Designing a minibinder against Kiloniella diadenosine tetraphosphate hydrolase

The target, diadenosine tetraphosphate hydrolase from Kiloniella: MAFALHERLKADTVTITELEHCRVLLMNDSQYPWLILVPRYNDLRDLHDLSEDLFAPVMEEIRYVSEVLTKECDAFKINVAALGNMVPQLHIHIIARFEDDAAWPGPVWGVKEPRPYAIDDLKAIKSKLGTAIEGGCKSPE

The starting design, a minibinder of 79 residues: GKRKILLKKEEGGSWETLKIEYDDDKEAMRKVMEVVKKFAEKNGLDVEKEKKKYLGRLQTQLVNQEDDEVEMVLEVPKN

Co-folded model of the target and the binder:
Amino acid sequence: MAFALHERLKADTVTITELEHCRVLLMNDSQYPWLILVPRYNDLRDLHDLSEDLFAPVMEEIRYVSEVLTKECDAFKINVAALGNMVPQLHIHIIARFEDDAAWPGPVWGVKEPRPYAIDDLKAIKSKLGTAIEGGCKSPE
Amino acid sequence: GKRKILLKKEEGGSWETLKIEYDDDKEAMRKVMEVVKKFAEKNGLDVEKEKKKYLGRLQTQLVNQEDDEVEMVLEVPKN
């Protein structure tokens, strides 16, 4: 059975790129730099559903993307969460946070209505983050 | 081929499909938002809230889609 992204994720996000195990998505909410990682395996609901052979590699991809997002956005903190009862398909939020962002100091859920990017800005951020994530061999000089 | 949006909308428990042709993203957004406005009005929904929701979804589809066709679905919220 081929992997399929849940329709709600597909509708609300732009695909940034593919990693070895996860698809990297961007939420269309300009208030926060907000990525979502979806492991491309069927029948996963929660992190504990990942096989022993997949858990560590998927966690490493979460770590890697968190580092890239921090650097690209000059983030104060990263929030990582596997919240999402309405979308049972396993997906991991990776969100750049700033002391002056719209939801600070709380989680981003339930605070404000999403603010879509202007379409050219959406294309630009997709390209910028895609290049940064795909360039994974960048030296930390 | 000419770029198209297949817009499926819920109508009294059944579905209607519209084909919307467009040349660029701005035209697509304009045309689809007019359909969303009429859909919201017909179903007693908050027009501005529905337009904002579907604008975001249309944008993701336009940016994601590499094909000549984009699919969108307009649904009446569950009671």

The site on the target has a largely polar side, where Ala11 and Asp12 lead into the strand Thr13 to Thr15, near the loop residue Asn28. Beside it, Tyr117 leads into a helix bearing Ile119, Leu122, Lys123 and Lys126. The starting binder lays its second helix across both parts, while its first helix reaches target Ile119 and Lys123.

Every structure and every effect on binding described here is computed, not measured. Each round makes substitutions in the best binder so far, called the reference, and is judged against it.

1. Problem: What do Asp25Ala, Arg57Met, Leu62Ala and Val63Leu do to the starting design? Solution: They give a far poorer predicted binder, with no reliable placement on the target. Binder Asp25 and Arg57 give up the charges that pair with target Lys123 and Asp12. Ala62 offers less surface to target Ile119, and Leu63 may be too long for the spot that valine fills between the target's strand and helix. Any of these could contribute, and none is kept.

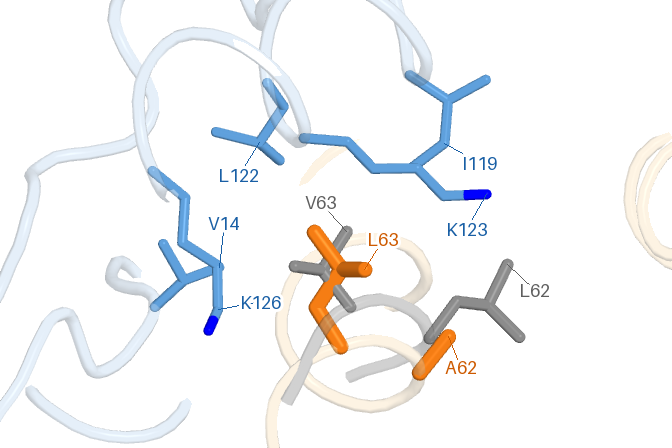
Val63Leu and Leu62Ala, with old side chains gray and new ones orange, beside target Val14, Ile119, Leu122, Lys123 and Lys126 in blue. Throughout, dashed lines are the polar contacts of just the one model drawn; the text goes by what most predictions agree on, which may be fewer bonds.

2. Problem: How do Arg57Ala and Asn64Met, both in the second helix, fare? Solution: The pair is predicted to be strongly deleterious and is dropped. In the reference, Arg57 forms a salt bridge with target Asp12, and Asn64 hydrogen-bonds to the backbone of target Thr13 and Thr15. The variant's position is uncertain, but neither new side chain is suited to those polar roles.

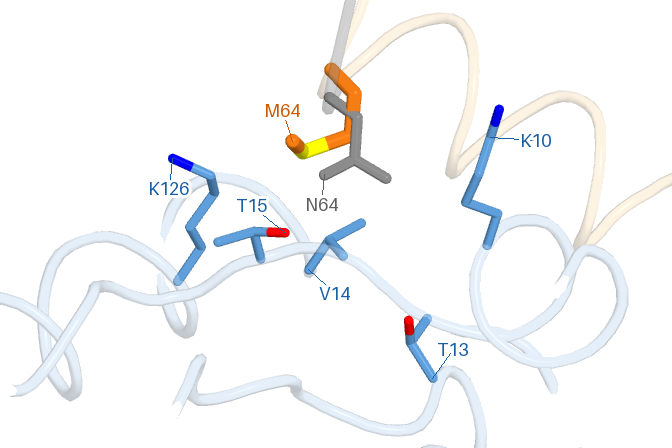
Asn64Met near target Thr13, Val14 and Thr15.

3. Problem: What follows from Lys26Tyr in the first helix? Solution: The design is predicted to bind better and becomes the reference. The lysine has no lasting partner, whereas the tyrosine rests against target Ile119 and hydrogen-bonds to target Asp120. A ring tipped with a hydroxyl plausibly suits a hydrophobic patch bordered by an acid. The gain comes even though binder Asp25 loses its own contact with Ile119.

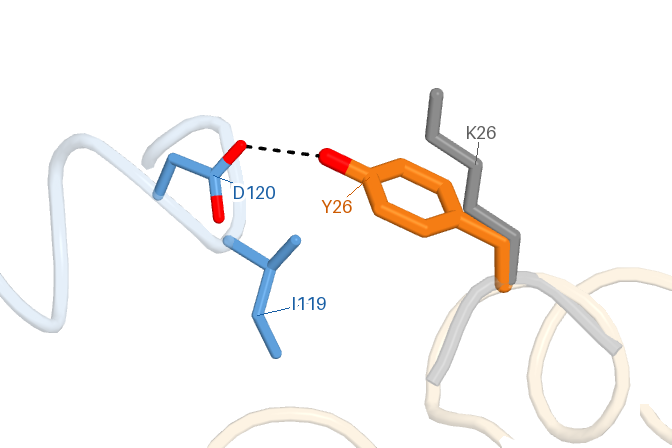
Lys26Tyr beside target Ile119 and Asp120.

4. Problem: What is the effect of Thr60Asn with Asn64Trp? Solution: The modelled interface deteriorates, so the reference stands. Binder Asn60 adds hydrogen bonds to target Asn28 and the Thr13 backbone, but loses threonine's packing against target Asp12 and Val14. Binder Trp64 merely leans on target Thr15, without asparagine's bonds to the strand backbone. That loss is a likely cause, although the substitutions are not tested separately.

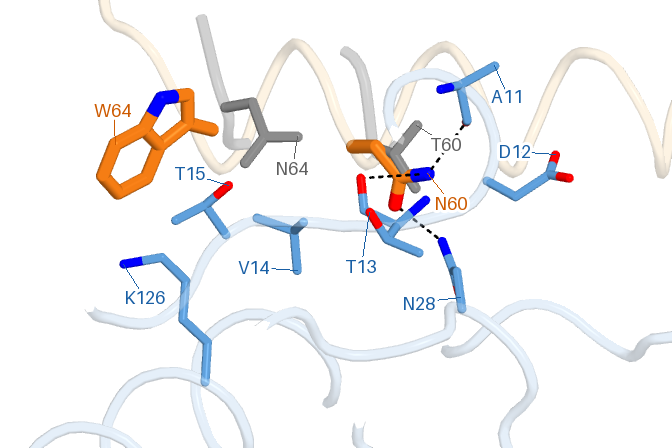
Thr60Asn and Asn64Trp along target Ala11 to Thr15, with Asn28 and Lys126.

5. Problem: What is the effect of Thr60Asn with Lys52Arg? Solution: The modelled interface improves, and both are carried forward. Here binder Asn60 keeps threonine's hydrogen bond to the target Ala11 backbone and its packing against Thr13, Val14 and Asn28, while adding hydrogen bonds to Asn28 and the Asp12 backbone. An amide can both donate and accept, which may suit this polar spot. Binder Arg52 only grazes target Glu113, Pro114 and Pro116, much as lysine grazes Pro116. The credit cannot be divided, but the result casts further suspicion on Trp64 in round 4.

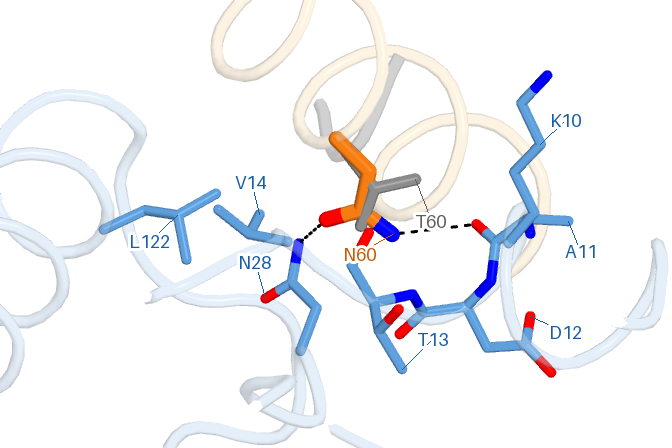
Thr60Asn among target Ala11, Asp12, Thr13, Val14 and Asn28.

6. Problem: How does Met29Ile, in the first helix, compare? Solution: It is predicted to be neutral and is not adopted. Both side chains lie against target Ile119, suggesting that either hydrophobic shape serves. Binder Leu55 also comes into contact with target Pro116, to no evident advantage.

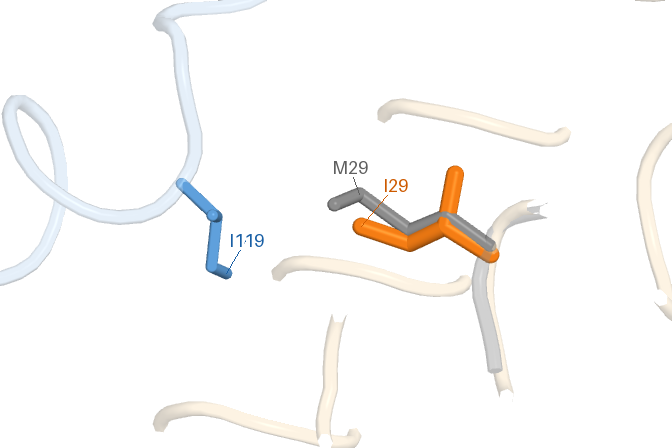
Met29Ile next to target Ile119.

7. Problem: What comes of Arg3Lys and Leu74Met in the strands, with Lys38Glu and Phe39Trp in the first helix? Solution: This variant outperforms the reference in silico and replaces it. None of these positions holds a steady contact with the target before or after, so the contacts do not explain the gain. An effect on the binder's own fold is possible.

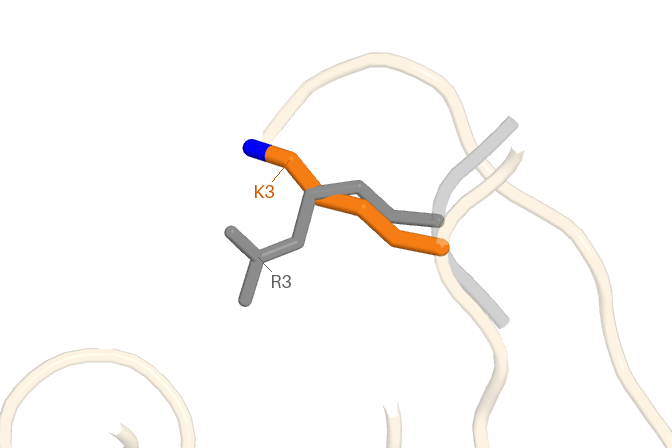
Arg3Lys, with no target residue close enough to draw.

8. Problem: What comes of Lys19Ile and Met72Leu in the strands, with Glu34Pro and Glu50Ala in the helices? Solution: The result is a better predicted binder and the new reference. Neither the old nor the new residues engage the target, although binder Leu55 now settles against target Pro116. A small adjustment of the scaffold might be responsible. Proline usually strains a helix, and nothing here shows that Pro34 itself helps.

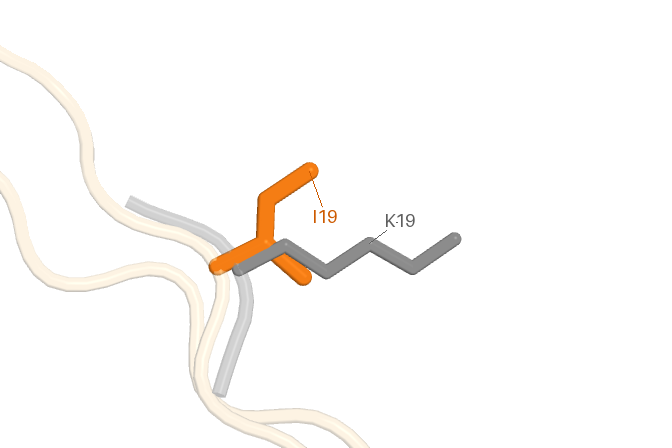
Lys19Ile, with no target residue within drawing range.

9. Problem: How does the design respond to Tyr26Val, Lys49Asn, Arg52Tyr and Asn60Ser? Solution: It is predicted to bind far worse, with no dependable bound arrangement, and the set is discarded. Valine cannot make the hydrogen bond from binder Tyr26 to target Asp120, and asparagine cannot replace the salt bridge from binder Lys49 to target Glu113. Serine may be too short to reach the partners of binder Asn60, while Tyr52 replaces an arginine that now lies against target Pro116.

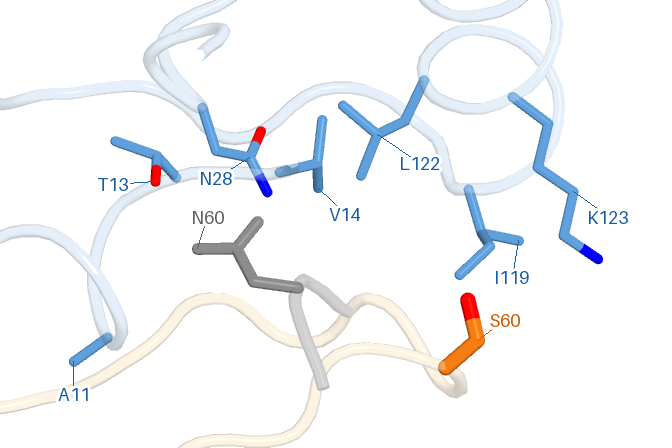
Asn60Ser, laid onto the earlier design's pose, near target Ala11, Thr13, Val14 and Asn28.

10. Problem: What happens with Tyr26Gln, Lys49His, Arg57Lys and Asn64Ser? Solution: The variant underperforms badly in silico and is set aside. It cannot be placed with confidence, so any explanation rests on the old contacts. Lys57 keeps the charge facing target Asp12 but lacks arginine's reach and forked end, and Ser64 may fall short of the target strand. The ring against target Ile119 and the dependable charge opposite target Glu113 also disappear.

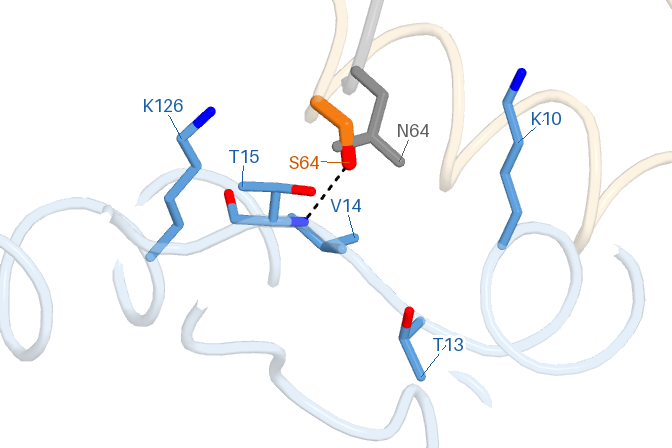
Asn64Ser near target Thr13, Val14 and Thr15.

11. Problem: How do Lys9Met in a strand, Gly13Lys and Val76Leu in loops, and Gln61Ala in the second helix fare? Solution: Predicted binding is about the same, and the reference stays. None of these binder positions has a regular target partner in either form. Binder Arg57 comes near the similarly charged target Arg8, without an apparent net penalty.

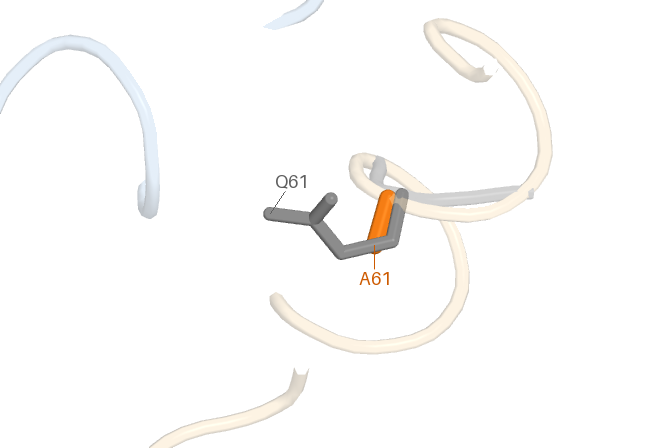
Gln61Ala, with no target residue near enough to show.

12. Problem: What does Ile5Val do in the first strand? Solution: The modelled interface neither improves nor deteriorates, so isoleucine remains. Neither residue engages the target, and valine keeps the branched hydrophobic character that strands generally accommodate.

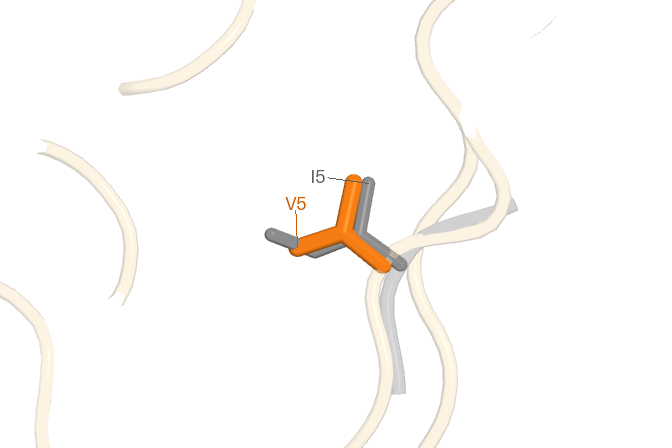
Ile5Val, with no target residue close enough to appear.

13. Problem: What follows from Leu55Tyr, Arg57Lys, Gln59His and Asn64His, all in the second helix? Solution: They make a much poorer predicted binder, whose docking is uncertain, and are not kept. In the reference, Gln59 spans the site, hydrogen-bonding to target Asn28 and the Tyr117 backbone while touching Ile119. Rigid histidine rings may fail to reproduce the amide geometry at binder positions 59 and 64. The residues facing target Pro116 and Asp12 change too, so the cause is unresolved.

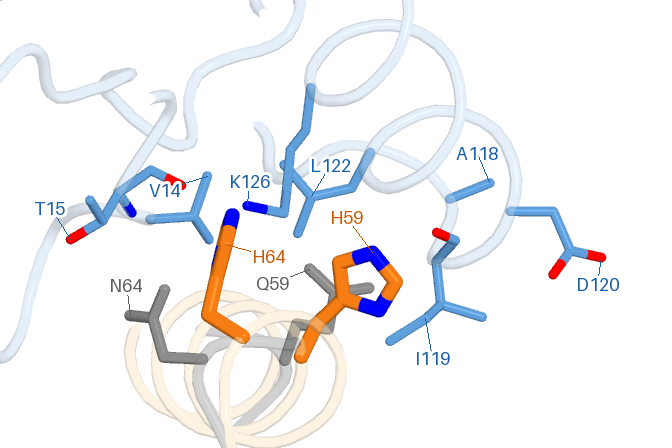
Gln59His and Asn64His, overlaid on the earlier design's pose, with target Val14, Thr15, Ile119 and Leu122.

14. Problem: How do Asp25Leu, Lys49His, Arg57Ser and Asn60Gln compare with the reference? Solution: Together they are predicted to be severely deleterious, and the reference holds. No trustworthy complex emerges. The binder gives up its charged partners for target Lys123, Glu113 and Asp12 at once. Gln60 retains an amide, but its extra carbon may carry that group past the target backbone at Ala11 and Asp12.

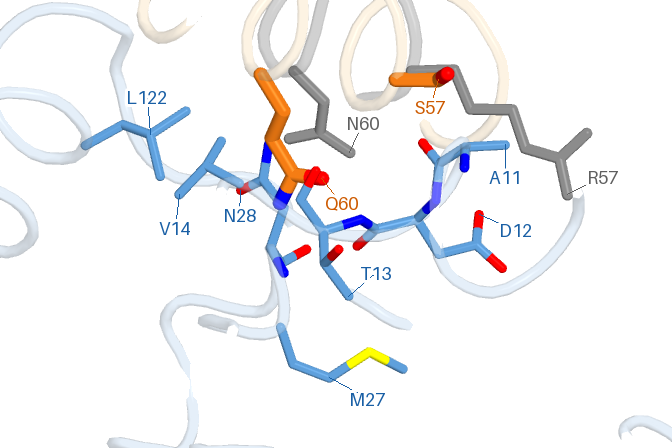
Asn60Gln and Arg57Ser, laid onto the earlier design's pose, by target Ala11, Asp12, Thr13 and Asn28.

15. Problem: What is the effect of Gln59Trp with Asn64Ile? Solution: The design is predicted to bind much worse and is rejected. Both original amides hydrogen-bond to target backbone, Gln59 at Tyr117 and Asn64 at Thr13 and Thr15. Isoleucine's side chain cannot do so, and tryptophan may be too bulky for the gap. This remains an inference, since the variant finds no convincing position on the target.

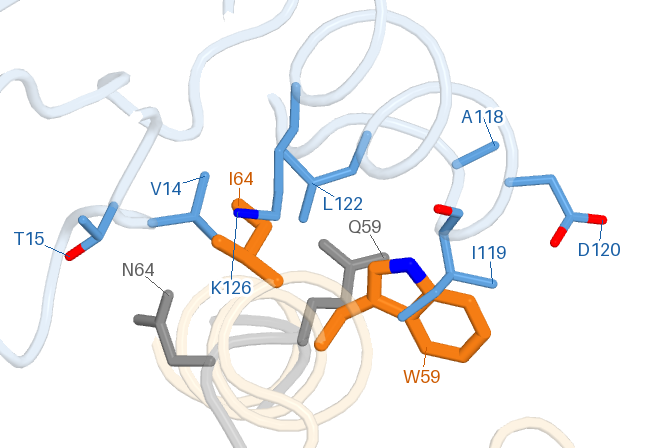
Gln59Trp and Asn64Ile, superimposed on the earlier design's pose, with target Val14, Thr15, Ile119 and Leu122.

16. Problem: What happens with Tyr26Lys, Lys51Met, Arg52Met and Gln61Ala? Solution: The variant roughly matches the reference in silico and does not replace it. Binder Lys26 only brushes target Asp120 and gives up tyrosine's contact with Ile119. Binder Met52 lies against target Arg115 as well as Pro116, while positions 51 and 61 stay out of the interface. Since tyrosine alone helps in round 3, the broader packing of Met52 may be offsetting its loss.

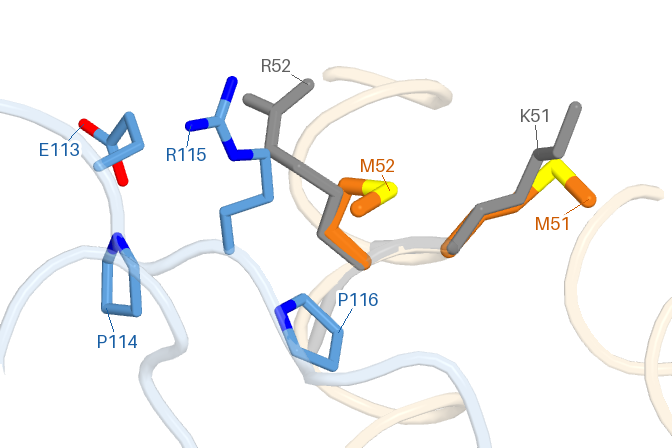
Arg52Met and Lys51Met with target Glu113, Pro114, Arg115 and Pro116.

17. Problem: How does the design respond to Lys49Asp, Leu55Ile, Arg57Gly and Leu62Phe? Solution: The modelled interface deteriorates sharply, leaving the binder's placement in doubt, and nothing is retained. Asp49 would set a negative charge opposite target Glu113. Gly57 removes the salt bridge to target Asp12 and may loosen the helix. Ile55 reshapes the side chain facing target Pro116, whereas Phe62 replaces a leucine that no longer has a steady target contact.

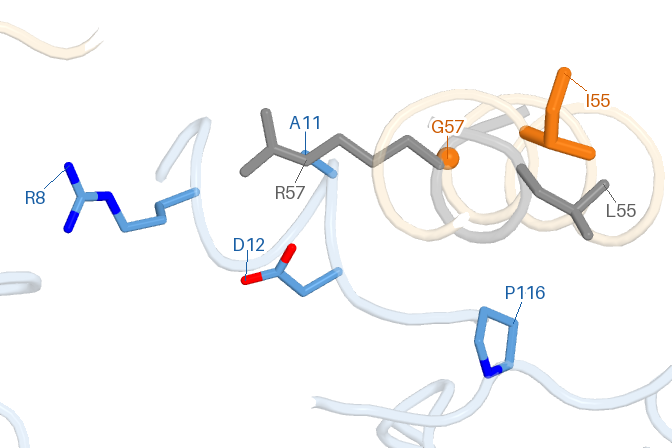
Arg57Gly and Leu55Ile with target Arg8, Ala11, Asp12 and Pro116.

18. Problem: What comes of Met29Ile, Ala50Gln, Val73Ile and Val76Leu? Solution: The set is predicted to be neutral, leaving the reference unchanged. Binder Ile29 again takes over methionine's contact with target Ile119, and the other positions have no lasting target partners. The salt bridge between binder Lys49 and target Glu113 disappears, which suggests that this pairing is dispensable.

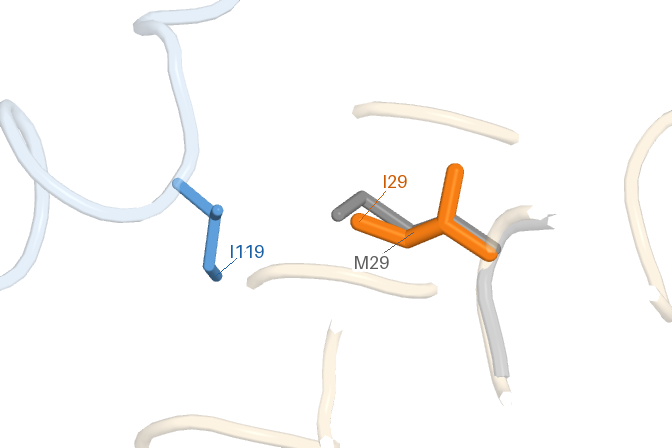
Met29Ile beside target Ile119.

19. Problem: How do Arg52Tyr, Gly56Tyr, Arg57Trp and Gln59Leu fare? Solution: The variant underperforms by a wide margin in silico, has no credible docked position and is dropped. Binder Gly56 comes close enough to hydrogen-bond to target Asn28 through its backbone, so a tyrosine there probably lacks room. Trp57 cannot form the salt bridge with target Asp12, Leu59 lacks the amide that reaches target Asn28 and Tyr117, and Tyr52 changes the surface offered to target Pro116.

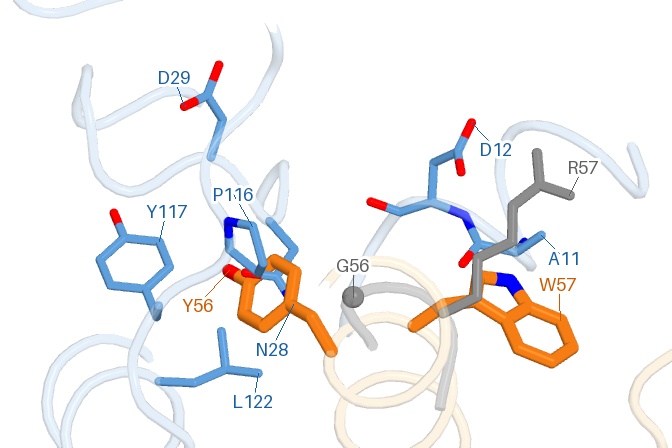
Arg57Trp and Gly56Tyr, laid onto the earlier design's pose, near target Ala11, Asp12, Asn28, Pro116 and Tyr117.

The best design overall is the reference established in round 8: GKKKILLKKEEGGSWETLIIEYDDDYEAMRKVMPVVKEWAEKNGLDVEKAKRKYLGRLQNQLVNQEDDEVELVMEVPKN

It carries Arg3Lys, Lys19Ile, Lys26Tyr, Glu34Pro, Lys38Glu, Phe39Trp, Glu50Ala, Lys52Arg, Thr60Asn, Met72Leu and Leu74Met. It is a far better predicted binder than the starting design, and its interface is modelled with confidence.

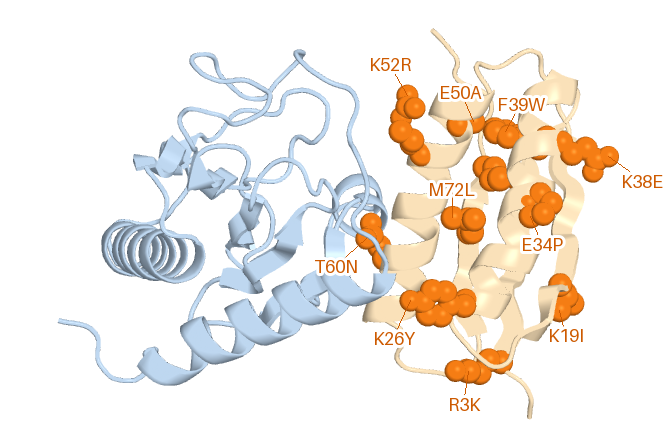
The whole final complex, with the target pale blue, the binder pale orange and the side chains that differ from the start as orange spheres.

Against this target, the predictions favor a helix with closely fitted polar side chains. On the binder, these are Arg57 opposite target Asp12, Gln59 between target Asn28 and Tyr117, and Asn60 and Asn64 along the target backbone from Ala11 to Thr15. Binder Gly56 allows a close approach, and the compact Val63 fits between target Val14 and the helix bearing Leu122. Every variant that replaces Arg57, Gln59 or Asn64 is predicted to bind worse, although none of these positions is changed alone.

Around that core, the predictions favor covering target Ile119 with binder Tyr26, which also reaches target Asp120, and with methionine or isoleucine at position 29. Binder Leu55 and Arg52 cover target Pro116, where Met52 also appears acceptable. Binder Asp25 pairs with target Lys123, while the salt bridge from binder Lys49 seems optional. Substitutions away from the interface can help, for reasons the contacts leave open. The predictions argue against stripping several charged contacts together, crowding the centre of the second helix with aromatic rings, and assuming that a similar side chain can stand in for the core arginine or amides.